Q: The target is Elongin-B from Muroidea, with this sequence: LQASALSVYLMIRRHKTTIFVEAQESSTVLELKLMVEGLLQRPPEQQRLYKNDQLLEDGKTLGECGFTRHTALPHAPATVGLAFGKDAAFEALCIEP

The starting design is a nanobody: QVQLQESGGGLVQPGGSLRLSCAASGFTIRSSVMSWVRQAPGEGREWVSDITRRGGDTFYADSVKGRFTIARDNVKNTLYLLMDSLKSDDTAVYYCARSYFGNFDAGETVFHWGQGTQVTVSS

Predicted complex (target, then binder):
Amino acid sequence: LQASALSVYLMIRRHKTTIFVEAQESSTVLELKLMVEGLLQRPPEQQRLYKNDQLLEDGKTLGECGFTRHTALPHAPATVGLAFGKDAAFEALCIEP
Amino acid sequence: QVQLQESGGGLVQPGGSLRLSCAASGFTIRSSVMSWVRQAPGEGREWVSDITRRGGDTFYADSVKGRFTIARDNVKNTLYLLMDSLKSDDTAVYYCARSYFGNFDAGETVFHWGQGTQVTVSS
């Protein structure tokens, strides 16, 4: 098989911040949190990621969460909500326009 | 700084062909996701085609599939749209667009647009 990655395009949003990334269907939610850490300097344990209102589990792939090359497109990326927290005290999810 | 300049538009008969070009500067076109978008008079913008950076996967709107081909020349740093079997409904200003990846504050755009080139298909 050709080792072709199935790319997905995401807007990871918190408050007024948007992170626009290219990731892969086969990447895990934890791997996405590591990308967020590289950009926003918050470790994965201080992050919660959401699809709509659904909290995403670290071990699931982005494809398993419903982010596919057919639903997360370069011209129409899918939204991932982001909330920060520390010591299990997380803020509410809030995405500002 | 990033700039995109489209060219190659013009007046063409139905059934005719055109090749649009988008010369890019300030970034390497091979490392970007690039798109074509068009806007007909009095209408909103309509997505036409994407080409991705890895492997060069291509996507097309149903209205142009089979007639248009997106391509990229990494040596000339230029994006192309090859348009065949043109119809009057293809009349529009055609823009190329670049996707930006990264961390953005409110009010920042995640896409950069060119100035556009006019395509007119009339008998």
């Amino acid at each position: 098989l050709q080792a072709s990655a199935l790319s997905v395009y995401l807007m990871i949003r918190r408050h007024k911040t948007t992170i626009f990334v290219e990731a892969q269907e086969s990447s895990t939610v934890l791997e996405l949190k590591l990308m967020v850490e590289g950009l926003l300097q918050r470790p994965p344990e201080q992050q919660r990621l959401y699809k709509n209102d659904q909290l995403l589990e670290d071990g699931k792939t982005l494809g398993e969460c419903g982010f596919t090359r057919h639903t997360a497109l370069p011209h129409a990326p899918a939204t991932v909500g982001l909330a920060f927290g520390k010591d299990a005290a997380f803020e509410a999810l809030c995405i500002e326009p | 700084q990033v700039q995109l300049q489209e060219s190659g538009g013009g007046l063409v008969q139905p059934g005719g062909s055109l090749r649009l070009s988008c010369a890019a500067s300030g970034f390497t076109i091979r490392s970007s996701v690039m798109s074509w978008v068009r806007q007909a008079p009095g209408e909103g913008r309509e997505w036409v085609s994407d080409i991705t950076r890895r492997g060069g996967d291509t996507f097309y709107a149903d209205s142009v599939k089979g007639r248009f081909t997106i391509a990229r020349d990494n040596v000339k740093n230029t994006l192309y749209l090859l348009m065949d079997s043109l119809k009057s409904d293809d009349t529009a200003v055609y823009y190329c667009a670049r996707s930006y990846f990264g961390n953005f504050d409110a009010g920042e755009t995640v896409f950069h647009w060119g100035q556009g080139t006019q395509v007119t298909v009339s008998s």

How does it sit on the target?

A: All structures and outcomes here come from computer prediction, not measurement. Numbering runs sequentially along each chain, without an antibody scheme.

The binder's CDR3 loop lies along a target strand, with Gly102, Phe104 and Ala106 making backbone hydrogen bonds to target Phe20, Thr18 and Lys16, respectively. Binder Phe101 covers target Tyr9, Phe20, Val21 and Glu22. Binder Val33, Trp47 and Asp50 meet the target loop carrying Pro74 and His75. Salt bridges join binder Arg53 to target Glu22 and binder Asp57 to target Arg69.

Q: Each trial is compared with the working design, the best so far. What does p.Gly107Asp do in CDR3?

A: It ranks lower and is dropped. Neither residue holds a steady contact with the target, but binder Val110 loses its contact with target Met11. Replacing a flexible glycine may alter the loop's shape.

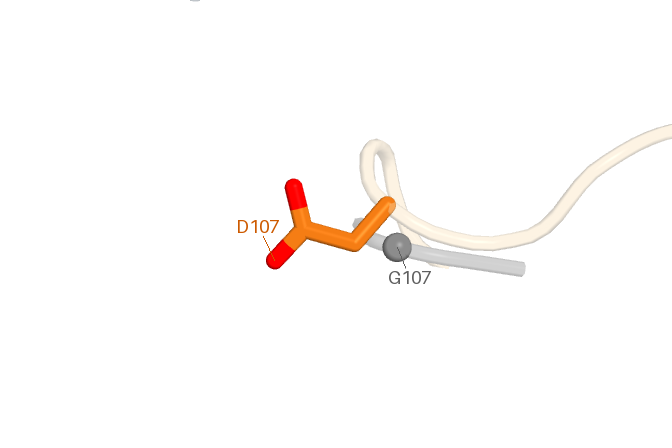
Close-up of p.Gly107Asp, with the old side chain gray and the new one orange; target residues, blue in these views, are too distant to be drawn here. In every panel, a dashed line is a polar contact in that particular model; the text counts only contacts that most of the models share.

Q: What about p.Val33Thr in CDR1?

A: The variant ranks far lower, so valine stays. Val33 rests against target Tyr9 and Pro74, whereas with threonine the binder cannot be placed reliably. The two side chains are similar in size, which suggests that a hydroxyl is unwelcome against these rings.

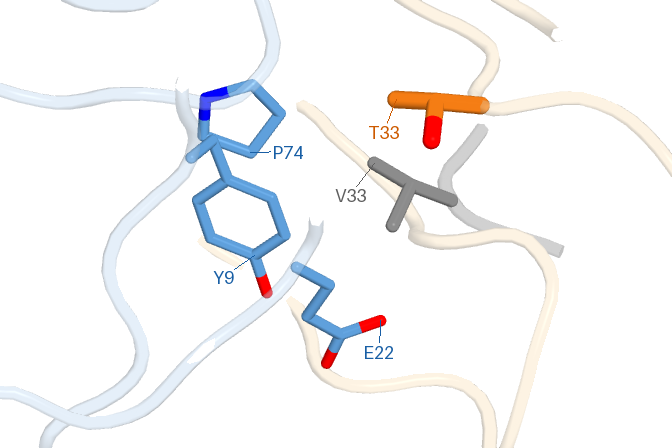
Close-up of p.Val33Thr with target Tyr9, Glu22 and Pro74.

Q: How does p.Asn103Val fare in CDR3?

A: It is predicted to bind better and enters the working design. Asparagine only grazes target Thr17, Thr18, Ile19, Leu39 and Leu40, while valine settles against the two leucines, which belong to a helix. A nonpolar side chain probably suits that patch, and the gain comes despite binder Val110 losing target Met11.

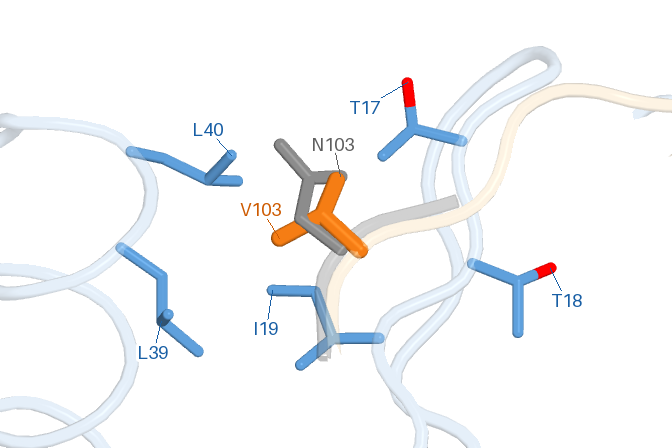
Close-up of p.Asn103Val with target Thr17, Thr18, Ile19, Leu39 and Leu40.

Q: And p.Gly102Val + p.Ala106Trp, in the same loop?

A: Together they rank far lower, and neither is kept. The original residues bond to the backbone of target Phe20 and Lys16, but valine merely brushes Phe20, and tryptophan Thr17. The binder shifts: its Phe101 gains target Pro74, while its Val103 loses target Leu40 and its Phe104 loses both the bond to target Thr18 and the contact with Phe20. Added bulk may disrupt the backbone pairing, though this trial cannot apportion blame.

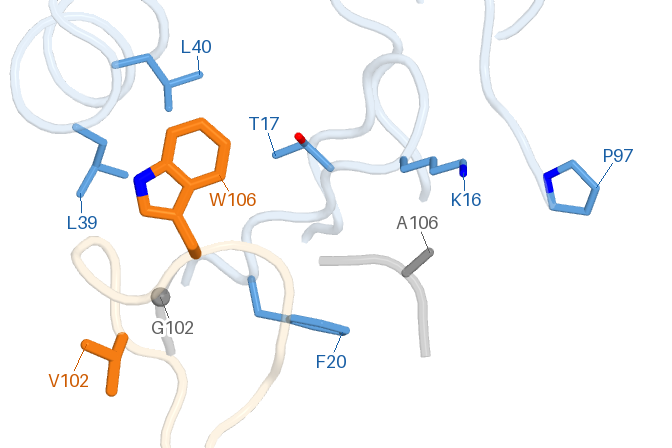
Close-up of p.Gly102Val + p.Ala106Trp with target residues including Lys16, Thr17 and Phe20.

Q: What happens with p.Gly102Tyr alone?

A: Predicted binding is far worse, and glycine remains. In place of the backbone bond to target Phe20, there is no dependable binding arrangement to inspect. A likely reason is that such a close approach to the strand leaves little room for a side chain.

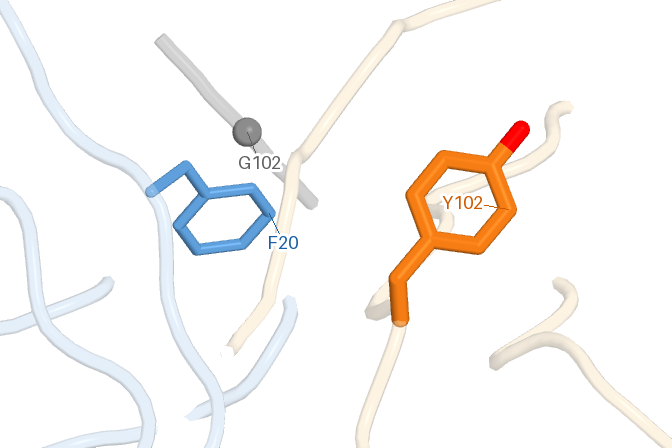
Close-up of p.Gly102Tyr with target Phe20, the variant laid onto the earlier design's pose.

Q: What does p.Ser99Leu do, earlier in CDR3?

A: This mutation ranks higher and is carried forward. Serine hardly reaches target Phe20, whereas leucine lies against both Phe20 and Pro74. It plausibly fills a hydrophobic space between the target's strand and loop. Binder Ala106 meanwhile stops packing against target Lys16.

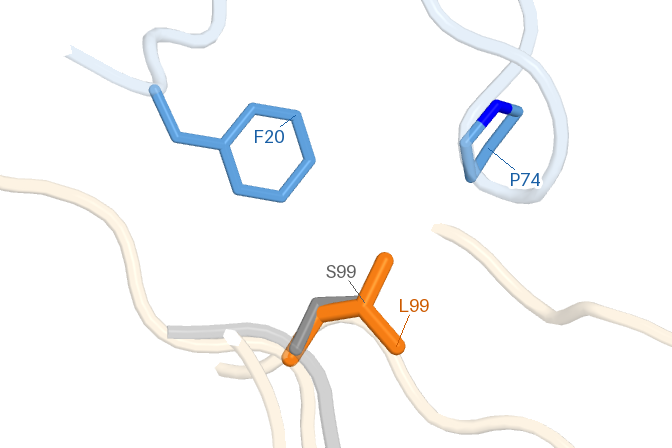
Close-up of p.Ser99Leu with target Phe20 and Pro74.

Q: How about reversing a CDR2 charge with p.Arg54Glu?

A: The ranking is about the same, so the working design keeps arginine. Arg54 only skims target Ser7 and Gln24, and glutamate finds no lasting partner, so charge seems to matter little here. Binder Ala106 regains its packing against target Lys16.

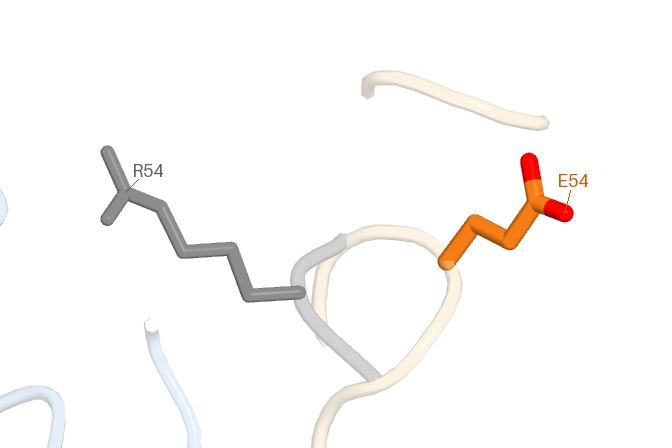
Close-up of p.Arg54Glu, the old binder laid onto the new pose, with no target residue near enough to be drawn.

Q: What comes of p.Phe101Ile + p.Val110Pro in CDR3?

A: The pair is predicted to bind far worse and is set aside. Isoleucine retains target Phe20 and Val21 but gives up Tyr9 and Glu22. Proline keeps valine's contact with target Phe20 and adds Met11, and binder Ala106 again leans on target Lys16. Losing the aromatic ring, constraining the loop with proline, or both could be responsible.

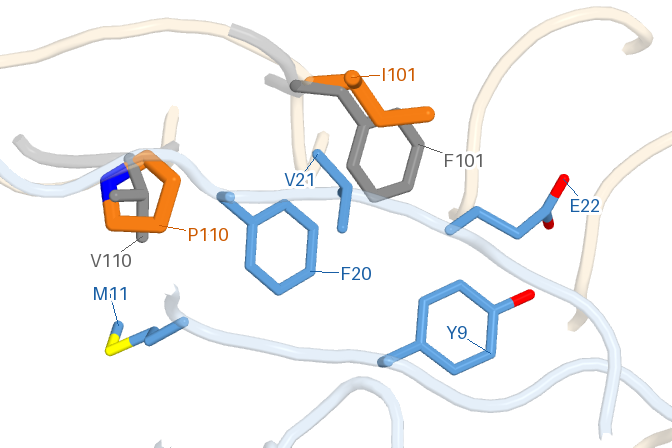
Close-up of p.Phe101Ile + p.Val110Pro with target Tyr9, Met11, Phe20, Val21 and Glu22.

Q: And p.Phe101Met by itself?

A: It ranks lower, so phenylalanine stays. Methionine reaches target Tyr9 and Phe20 but loses Val21 and Glu22, although binder Ala106 recovers its packing against target Lys16. A broad, flat ring appears to cover this stretch of sheet better than a flexible chain does.

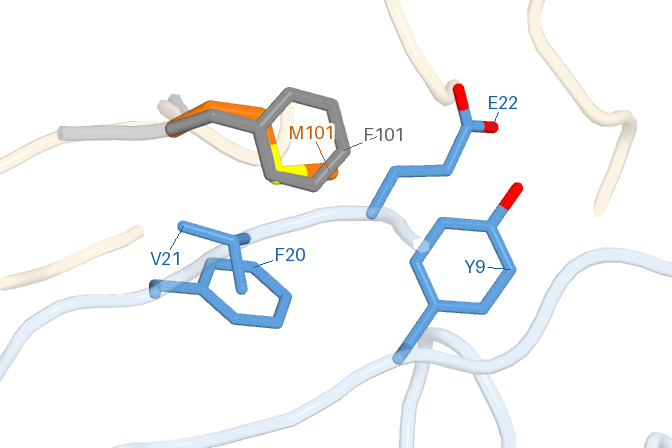
Close-up of p.Phe101Met with target Tyr9, Phe20, Val21 and Glu22.

Q: What does p.Arg53Leu do in CDR2?

A: Predicted binding is worse, and the mutation is dropped. Arginine lies along target Glu22 and forms a salt bridge with it, while uncharged leucine scarcely meets it. The lost charge pairing is the likely cost, and renewed packing of binder Ala106 against target Lys16 does not offset it.

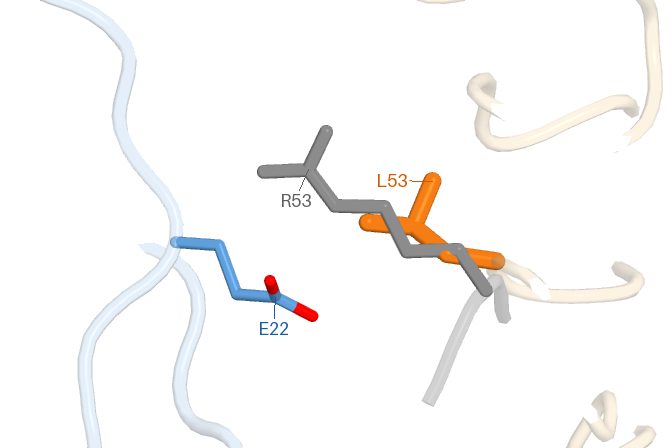
Close-up of p.Arg53Leu with target Glu22.

Q: How does p.Tyr100Ile + p.Phe111Tyr turn out in CDR3?

A: It ranks higher, and both mutations join the working design. Position 100 only grazes target Phe20 before and after. Phe111 has no stable target contact at this stage, and tyrosine just brushes target His75. Binder Ala106 trades its backbone bond with target Lys16 for one to Thr18, while binder Val103 and Val110 lose target Leu40 and Phe20, respectively. These contacts do not clearly explain the gain, and neither mutation can be credited alone.

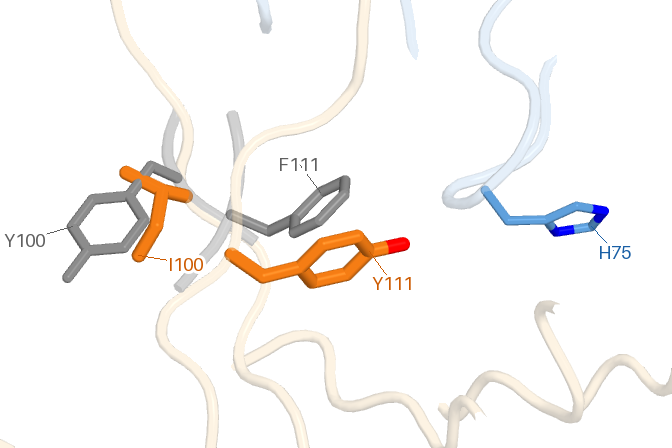
Close-up of p.Tyr100Ile + p.Phe111Tyr with target His75.

Q: What about p.Thr109Met, also in CDR3?

A: Predicted binding is essentially unchanged, and threonine stays. It already sits against target Phe20 and Pro77. The longer methionine keeps both and adds target Met11, so an extra contact need not improve a design.

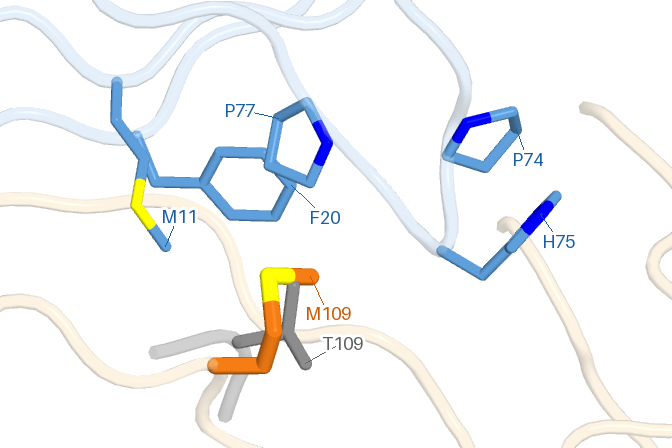
Close-up of p.Thr109Met with target Met11, Phe20, Pro74, His75 and Pro77.

Q: What is the result of p.Gly102Phe?

A: It ranks far lower and is not kept. Glycine's backbone bond to target Phe20 disappears, leaving phenylalanine in faint contact with target Thr18 and Phe20. Binder Val103 also loses target Leu39, and binder Ala106 its bond to target Thr18. As with valine and tyrosine here, a side chain may be prying the loop off the strand.

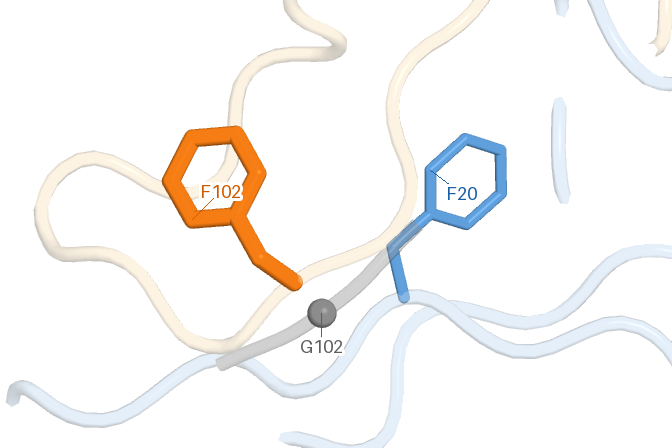
Close-up of p.Gly102Phe with target Phe20.

Q: How does p.Arg53Lys compare?

A: It ranks about level with the working design, which retains arginine. Lysine preserves both the packing and the salt bridge with target Glu22. Set beside the leucine trial, this suggests that positive charge matters more than which residue supplies it.

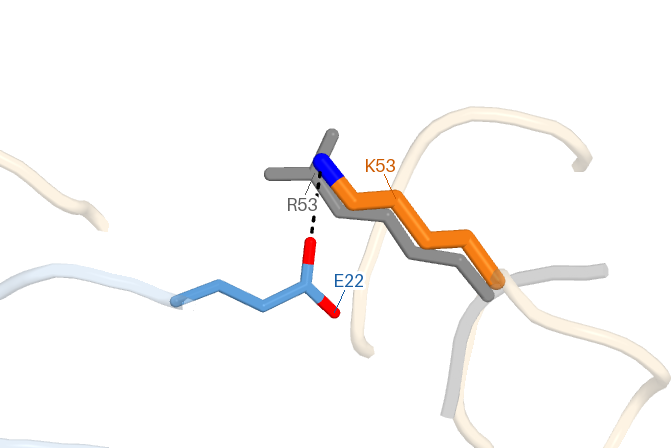
Close-up of p.Arg53Lys with target Glu22.

Q: And p.Val103Ile?

A: There is no clear change in rank, so valine stays. Both side chains rest on target Leu39. Either branched, nonpolar residue seems to serve, with no evident benefit from the extra carbon.

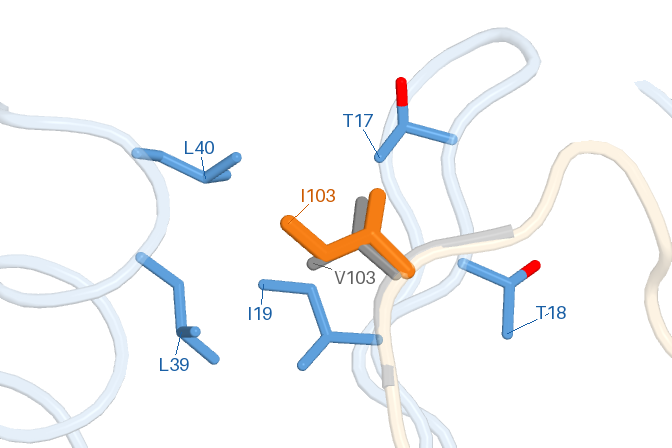
Close-up of p.Val103Ile with target Thr17, Thr18, Ile19, Leu39 and Leu40.

Q: What does p.Phe104Ala do in CDR3?

A: The variant is predicted to bind worse, and phenylalanine is retained. Alanine keeps the backbone bond to target Thr18 but loses the contact with target Phe20. The ring therefore seems to contribute something beyond backbone pairing.

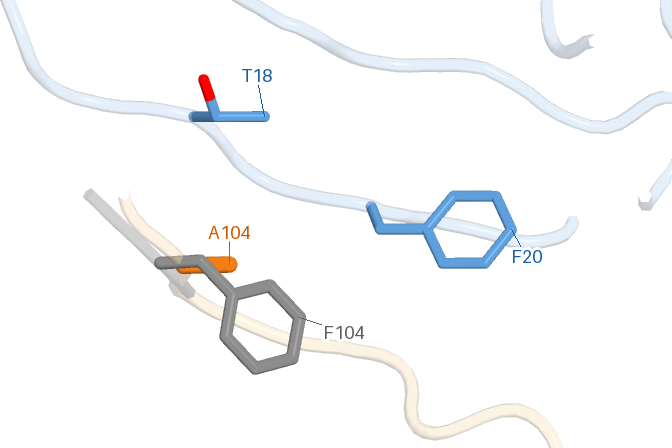
Close-up of p.Phe104Ala with target Thr18 and Phe20.

Q: Which design comes out best overall?

A: The one carrying p.Ser99Leu + p.Tyr100Ile + p.Asn103Val + p.Phe111Tyr ranks far higher than the start, and its interface is predicted with confidence.

Its sequence is: QVQLQESGGGLVQPGGSLRLSCAASGFTIRSSVMSWVRQAPGEGREWVSDITRRGGDTFYADSVKGRFTIARDNVKNTLYLLMDSLKSDDTAVYYCARLIFGVFDAGETVYHWGQGTQVTVSS

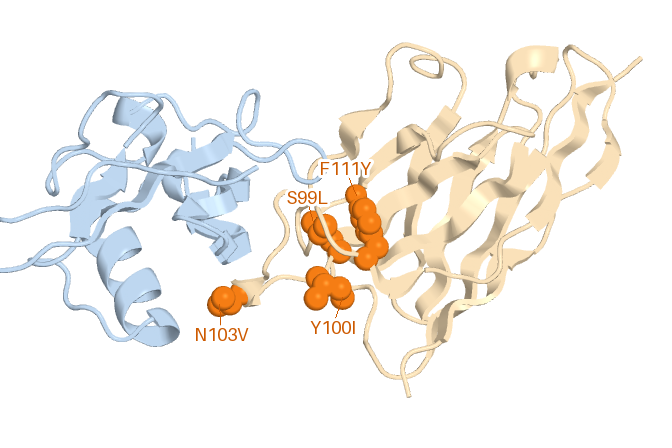
The whole final complex, with the target pale blue, the binder pale orange and the side chains that differ from the start as orange spheres.

Q: What does this target want from a binder?

A: The predictions favor a CDR3 that pairs its backbone with the target strand at Thr18 and Phe20, with glycine at binder position 102. Around that pairing they favor nonpolar side chains: aromatic Phe101 across the sheet, Phe104 against target Phe20, Leu99 between target Phe20 and Pro74, and valine or isoleucine at 103 against target Leu39. Binder Ile100 and Tyr111 are supported only as a pair.

Outside CDR3, they favor binder Val33 against target Tyr9 and Pro74, and arginine or lysine at 53 opposite target Glu22. They weigh against bulk at binder position 102, threonine at 33, aspartate at 107, removing the rings at 101 or 104, and losing the positive charge at 53.